Nanobody substitutions against a Fic-like C-terminal domain

The target is Filamentation induced by cAMP protein Fic-like C-terminal domain-containing protein, from Gammaproteobacteria.

Target sequence: MLTACRTPKKSSEIQDISGIKHRETFQRNYLDYLLKEDLLARTIPEKPKSPMQRYQTTAKGQQLLQGI

Starting nanobody, numbered sequentially along the chain: QVQLVESGGGLVQAGGSLRLSCAASGFTEPPTSFAWYRQAPGKEREWVAAIIPEIGLTRYADSVKGRFTISRDNAKNTVYLQMNSLKPEDTAVYYCNVLASASKTTLDNYWGQGTQVTVSA

Co-folded model of the target and the binder:
């Protein structure tokens, strides 16, 4: 998933890769954690609900990938 | 003070099993990831398995897939490596590695002292 998001991805694409079918569980327990820890970042942070929103692996996320 | 302590190593015959533990202490926030590395004499250290406990993500080196399982105990900041169907080529010192947030944007890297695993033919 973090490898795939080296190019920006929609939240639905990330959810599919995660295998988590329940949307609220995905959002709360997966996506929000990755954003809080700065492993993923929003491409349009000023408009969190934008339909154009995508998510991309941060430099911190790439550092993590090199160690996992 | 931060400490990582590996345990559970030993001598086992080929085809046998061992369970390694890595106990983390002294971190102010839960570590972001745990990983196991191993180093055989005369070889470079190689990555074996990793977990991001908060999201349940696990990854394995191709050489151990299907034989090794990484898991954690959230209540104790302890990670386990269950090693089944062991082969002589699994003989190595196994190291626990932790990545933990040092700042909003950076990770610090921590290593244990290692535990010896020896698999006899």
């Amino acid at each position: 998933m973090l490898t795939a998001c080296r190019t920006p991805k929609k939240s639905s694409e990330i959810q599919d890769i995660s295998g988590i079918k329940h949307r609220e569980t995905f959002q709360r327990n997966y996506l929000d954690y990755l954003l809080k820890e700065d492993l993923l970042a929003r491409t349009i942070p000023e408009k969190p609900k934008s339909p154009m929103q995508r998510y991309q692996t941060t430099a911190k996320g790439q550092q993590l990938l090199q160690g996992i | 003070q931060v400490q990582l302590v590996e345990s559970g190593g030993g001598l086992v015959q080929a085809g046998g099993s061992l369970r390694l533990s890595c106990a983390a202490s002294g971190f102010t926030e839960p570590p972001t990831s745990f990983a196991w590395y191993r180093q055989a004499p005369g070889k470079e250290r190689e990555w074996v398995a990793a977990i991001i406990p908060e999201i349940g993500l696990t990854r394995y080196a191709d050489s151990v897939k299907g034989r090794f399982t990484i898991s954690r105990d959230n209540a104790k900041n302890t990670v386990y490596l269950q090693m089944n169907s062991l082969k002589p080529e699994d003989t190595a010192v196994y190291y626990c590695n932790v990545l933990a947030s040092a700042s909003k944007t950076t990770l610090d890297n921590y290593w244990g002292q290692g535990t010896q695993v020896t698999v006899s033919a």

All structures and outcomes described here are model predictions, and none comes from an experiment.

The first variant is S33Y/L107F. Binder S33, in CDR1, grazes target L64 and I68, while L107, in CDR3, lies against target K60, Q63 and L64 and hydrogen bonds to Q63 through its backbone. Predicted binding is much weaker than for the starting design, which remains the working design. The model finds no reliable placement for the nanobody, so the cost cannot be assigned to either new ring.

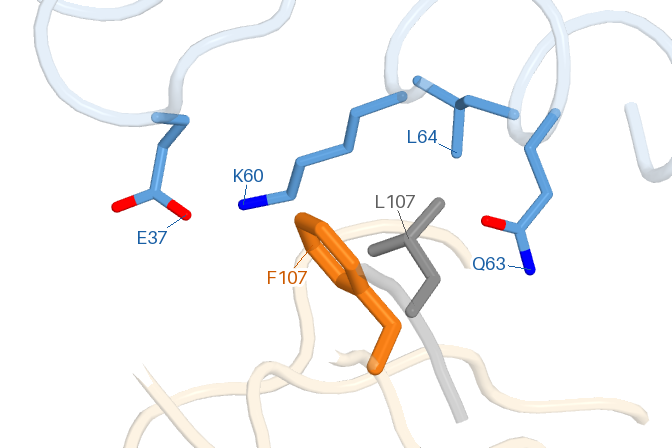
L107F overlaid on the earlier pose near target E37, K60, Q63 and L64, with the old side chain gray, the new one orange and target residues blue. These views use one predicted model apiece and draw its polar contacts as dashes; the discussion ignores those that don't recur across predictions.

I52V/K104S shortens CDR2 residue I52, which contacts target L64 and I68, and CDR3 residue K104, which rests on target D38 and makes a backbone hydrogen bond to K60. Computed binding goes down sharply, and the binding mode becomes uncertain. Reduced hydrophobic contact or the loss of a positive charge beside D38 could be responsible.

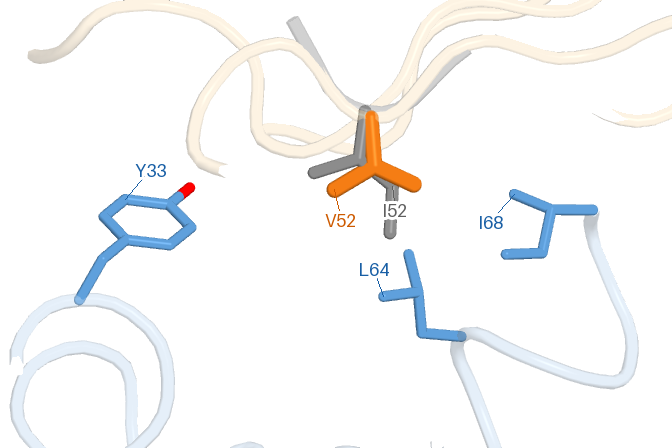
I52V overlaid on the earlier pose, with target Y33, L64 and I68.

In T32Y/R59F, aromatic rings replace T32, a CDR1 contact with target L64, and R59, a CDR2 residue that lies along target I68 and hydrogen bonds to its backbone. The pair is predicted to be very damaging, with no dependable complex. Tyrosine may be too large for position 32, although the substitutions are not separated here.

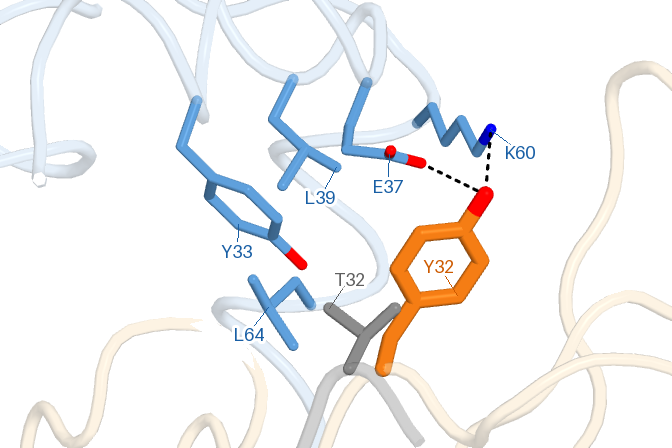
T32Y with target Y33, E37, L39, K60 and L64.

I52L/L107P changes the binder isoleucine beside target L64 and I68 and the leucine beside target K60, Q63 and L64. The modelled interaction gets far weaker, and its geometry is unresolved. Leucine branches differently from isoleucine, while proline restricts the backbone and lacks an amide hydrogen, so either could disturb the fit around L64.

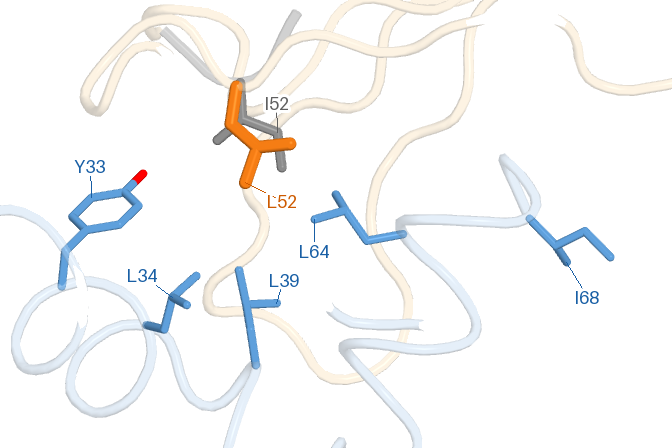
I52L with target Y33, L34, L39, L64 and I68.

K104I/L107F alters two CDR3 residues, the lysine on target D38 and the leucine on target K60, Q63 and L64. Computed binding falls steeply, and the nanobody cannot be positioned with confidence. Isoleucine offers the acidic D38 no complementary charge, and phenylalanine may fit poorly in the leucine's place.

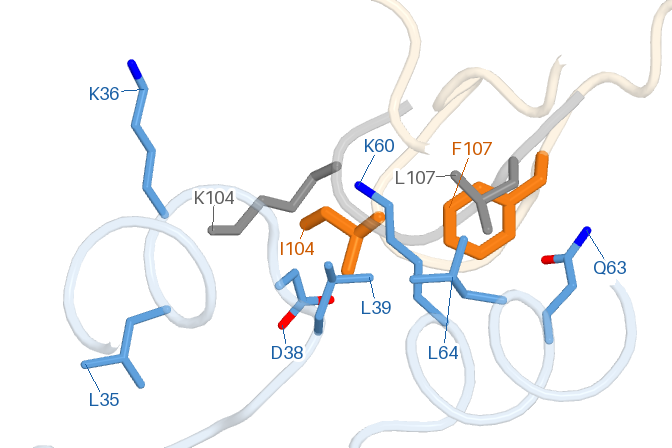
K104I/L107F overlaid on the earlier pose, with target D38, K60, Q63 and L64.

S33N/S103D replaces two binder serines with only marginal contacts, S33 near target L64 and I68 and S103 near target K60. Predicted binding is much weaker, with no trustworthy pose. The slight original contacts do not explain so large a loss.

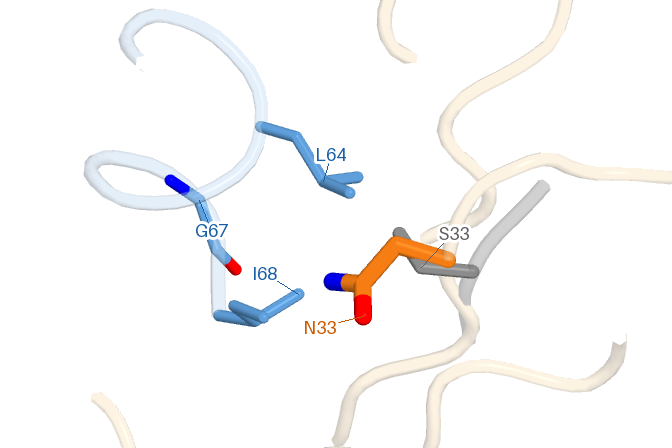
S33N overlaid on the earlier pose, with target L64, G67 and I68.

T32A trims the CDR1 threonine that touches target L64. On its own, this substitution is predicted to be severely damaging, and the model no longer settles on a complex. Alanine lacks the threonine's hydroxyl and branched shape, which suggests that this position needs more than a methyl group.

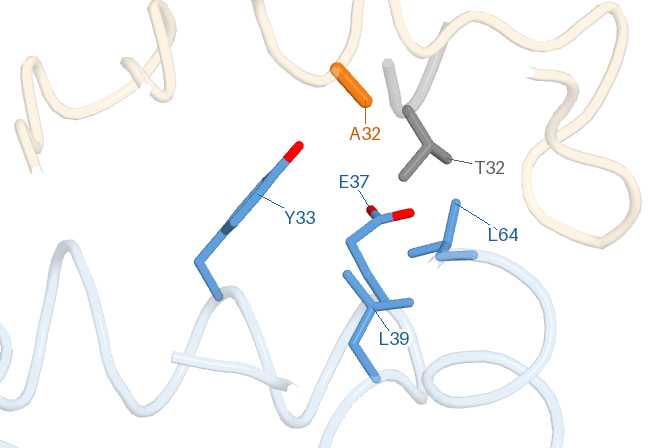
T32A with target Y33, E37, L39 and L64.

E54Q/K104R modifies E54, which sits against target Y33 from CDR2, and K104, on target D38. The modelled interaction gets stronger, and this variant becomes the working design. Binder Q54 retains the Y33 contact, while R104 keeps the lysine's contacts and adds a salt bridge to D38. That bridge is a plausible source of the gain, but removing a negative charge at position 54 may also contribute.

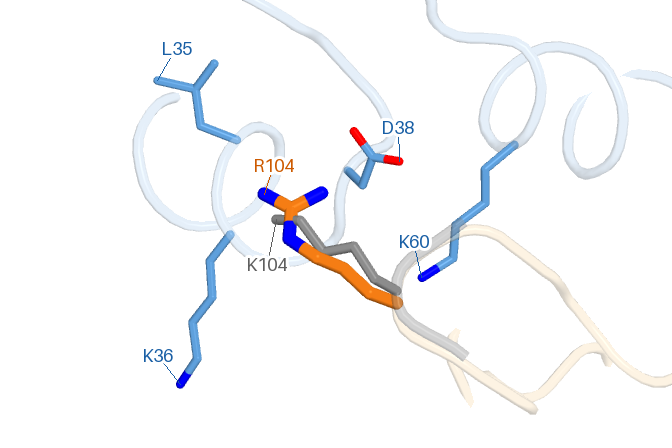
K104R with target L35, K36, D38 and K60.

A50M/L99V enlarges CDR2 residue A50, which touches target I68, and shortens CDR3 residue L99, which covers target L64 and G67. Computed binding drops far below that of the working design, and no convincing pose emerges. Methionine may crowd I68, or valine may fall short of the surface that leucine reaches.

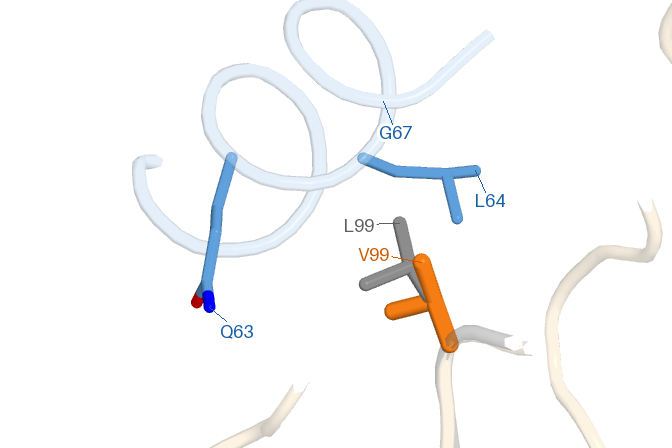
L99V overlaid on the earlier pose, with target Q63, L64 and G67.

T32I/T105E changes the threonine on target L64 and a CDR3 threonine that only brushes target D38 and K60. The pair is predicted to be tolerated, with little change, and is not carried forward. Binder I32 keeps the L64 contact and also reaches target E37, while E105 stays peripheral. Isoleucine shares threonine's branching near the backbone, which may explain why it is accommodated.

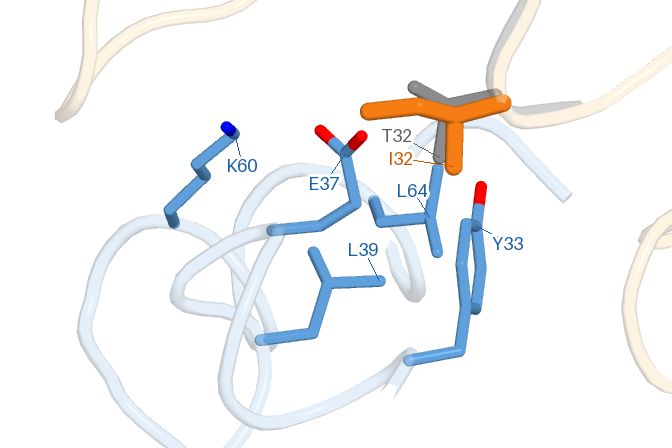
T32I with target Y33, E37, L39, K60 and L64.

A50V/I52F adds bulk at two CDR2 positions that both touch target I68, with I52 also meeting L64. The modelled interaction weakens greatly, leaving the placement in doubt. Both new residues are hydrophobic, so a shortage of room around I68 is a likelier cause than mismatched polarity.

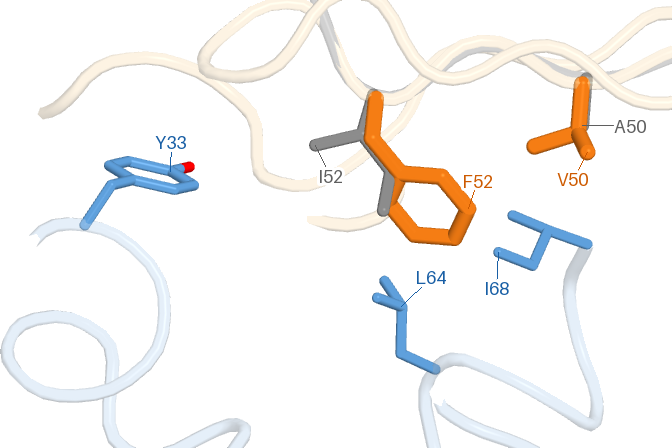
A50V/I52F overlaid on the earlier pose, with target Y33, L64 and I68.

R59D/L107P replaces the arginine bonded to the backbone of target I68 and the leucine against target K60, Q63 and L64. Predicted binding is far weaker, and no reliable arrangement is found. Aspartate reverses the charge beside the target's C-terminus, but L107P has already appeared in another large loss and could account for this one.

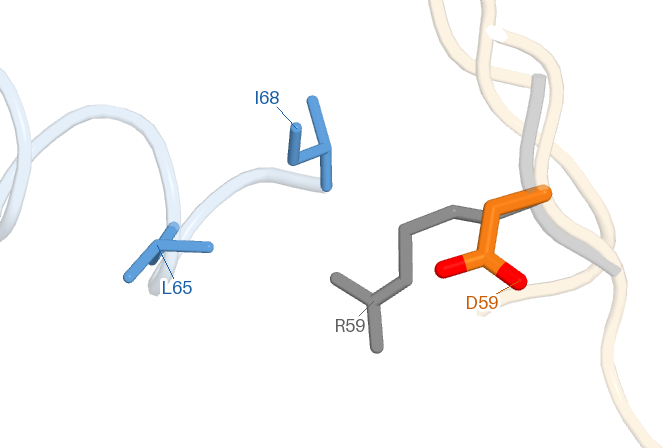
R59D overlaid on the earlier pose, with target L65 and I68.

L99E/S101G affects L99, over target L64 and G67, and S101, which hydrogen bonds from CDR3 to target E37 and K60. Computed binding goes down by a wide margin, without a well-defined complex. Glutamate brings charge to a nonpolar patch and glycine removes the serine hydroxyl, either of which could be costly.

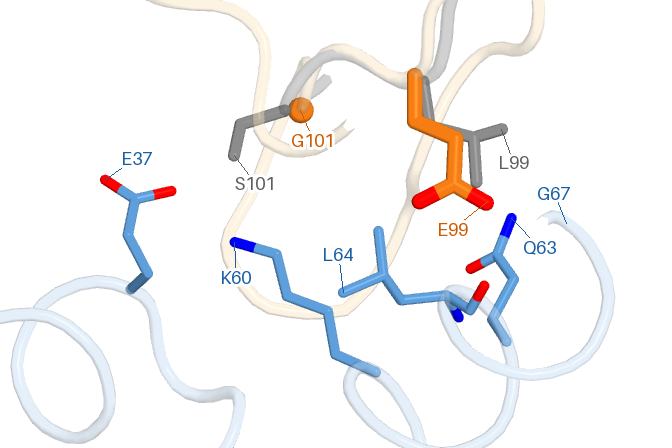
L99E/S101G overlaid on the earlier pose, with target E37, K60, Q63, L64 and G67.

R59F/R104Q exchanges the binder arginines that bond to the target's I68 backbone and D38 side chain. Predicted binding is essentially unchanged, and the working design stays. F59 loses the hydrogen bond but lies against target L65 and I68, while Q104 trades the salt bridge for a hydrogen bond to the backbone of target K36. Binder S33 and L57 gain contacts with target L64 and M1, respectively, as T32 leaves L64 and L99 leaves G67. The new contacts may offset the losses, so neither arginine appears indispensable.

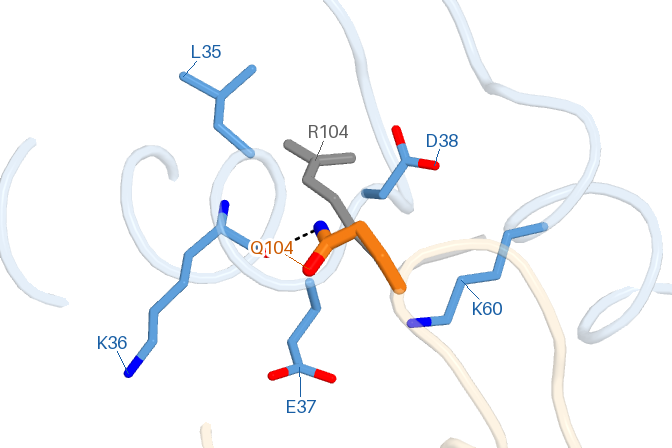
R104Q with target L35, K36, E37, D38 and K60.

S33Y alone replaces the serine that skims target L64 and I68, in the E54Q/K104R background. The substitution is predicted to be strongly damaging, and the pose is uncertain. With these neighboring binder residues the ring apparently is not accommodated, though no contacts are available to show why.

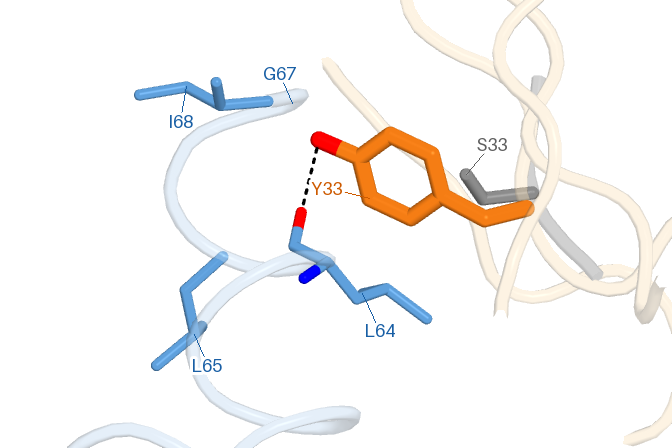
S33Y with target L64, L65, G67 and I68.

E29S/L99Y changes a CDR1 glutamate close to the like-charged target E37 and the leucine on target L64 and G67. Computed binding goes up, and both substitutions join the working design. Binder S29 makes no persistent target contact, while Y99 covers the same residues as leucine did. Relief of charge repulsion, a broader packing surface or both could underlie the gain.

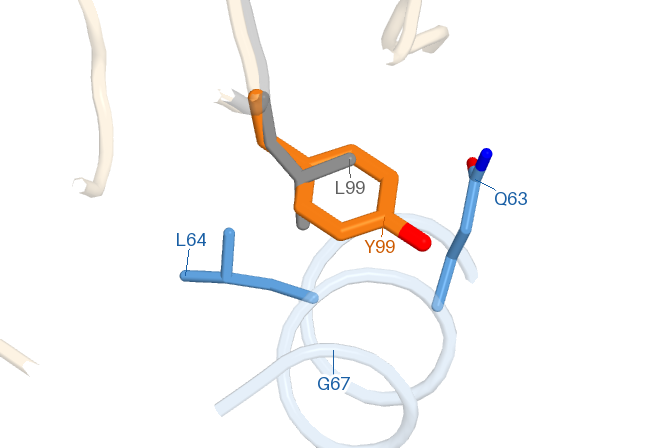
L99Y with target Q63, L64 and G67.

I55M/T105D replaces CDR2 residue I55, set against target Y30, Y33 and L34, and T105, at the fringe of target D38 and K60. The modelled interaction gets much weaker. Binder M55 keeps those contacts and adds a backbone hydrogen bond with Y30, and D105 remains marginal, but binder I52 loses target L64. A shift in CDR2 packing may contribute, although these changes hardly explain the size of the loss.

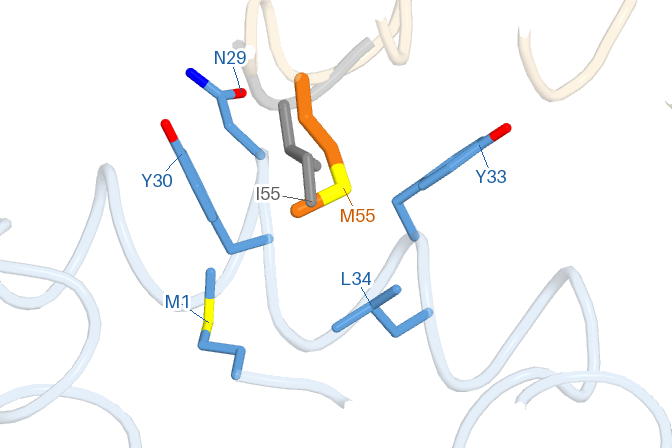
I55M with target M1, N29, Y30, Y33 and L34.

T32M/L107N substitutes two binder residues touching target L64, with L107 also meeting K60 and Q63. Predicted binding is far weaker, and the model yields no credible pose. Methionine lacks threonine's compact branching, and asparagine places a polar amide where leucine supplied nonpolar packing, so either may be at fault.

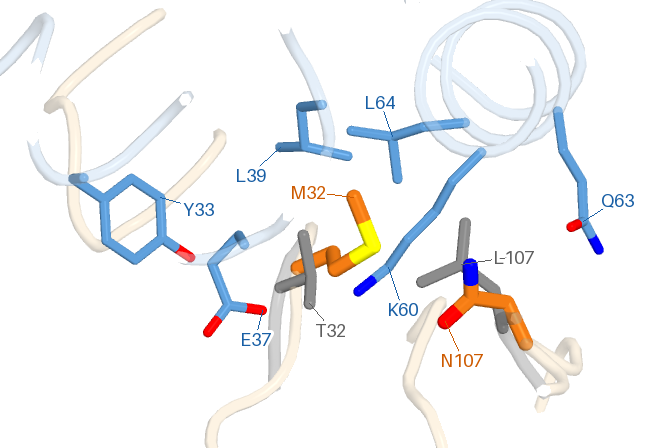
T32M/L107N overlaid on the earlier pose, with target E37, K60, Q63 and L64.

S33Y, again replacing the serine that lightly touches target L64 and I68, is now made in the working design containing E29S/L99Y. It is predicted to be advantageous and is retained. Binder Y33 packs against L64 and I68 and hydrogen bonds to the backbone of target Q66. Framework residue W47 moves from target I68 to Q66, binder L57 gains target M1 and I68, and binder T32 and A50 lose L64 and I68, respectively. Because only E29S/L99Y distinguishes this from the previous single S33Y variant, one or both of those substitutions probably permit the rearrangement.

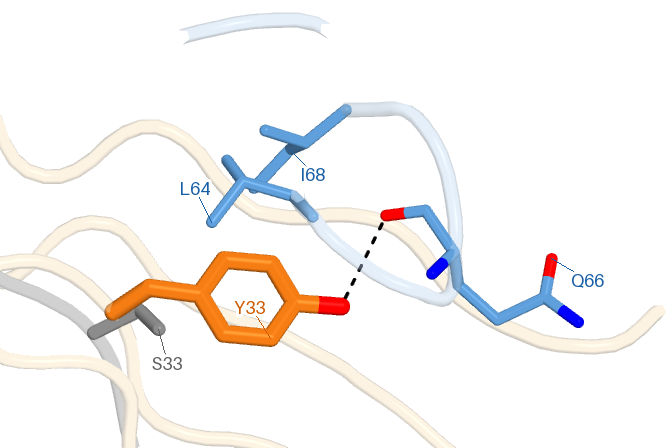
S33Y with target L64, Q66 and I68.

The best design overall carries E29S/S33Y/E54Q/L99Y/K104R. Its predicted binding is much stronger than that of the starting nanobody, with moderate confidence in the interface.

Final sequence: QVQLVESGGGLVQAGGSLRLSCAASGFTSPPTYFAWYRQAPGKEREWVAAIIPQIGLTRYADSVKGRFTISRDNAKNTVYLQMNSLKPEDTAVYYCNVYASASRTTLDNYWGQGTQVTVSA

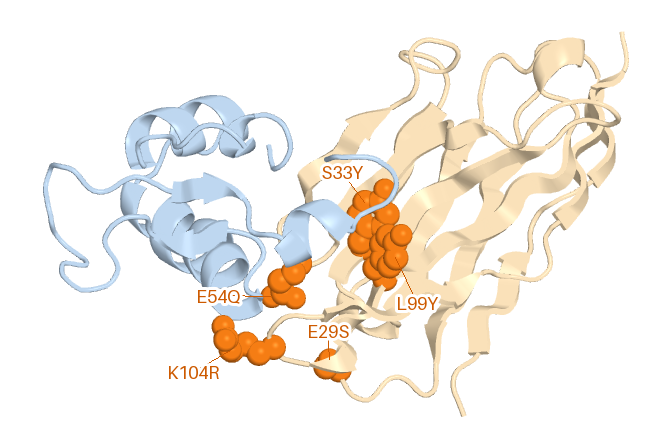
The final complex, with the target pale blue, the binder pale orange and side chains that differ from the start as orange spheres.

The predictions favor hydrophobic and aromatic coverage of the target's C-terminal stretch from L64 to I68. Binder Y99 lies on L64 and L65 and bonds to the Q63 backbone, L107 meets K60 and L64, and I52, L57 and R59 gather around I68. Tyrosine at binder position 33 adds to this coverage, but is favored only once E29S/L99Y is present. Binder I55 and Q54 cover the helical patch around target Y33.

Near target E37 and D38, the predictions favor polar partners: binder T32 and S101 hydrogen bond to E37, S101 also to K60, and R104 pairs with D38. Position 32 suits a compact branched residue, threonine or isoleucine, and the favored design has neutral residues in place of the glutamates at 29 and 54. The clearest change to avoid is alanine at binder position 32. Every variant that enlarges A50 or replaces I52, I55, S101 or L107 also has much weaker predicted binding, so these residues are best kept, although each was changed only alongside another substitution.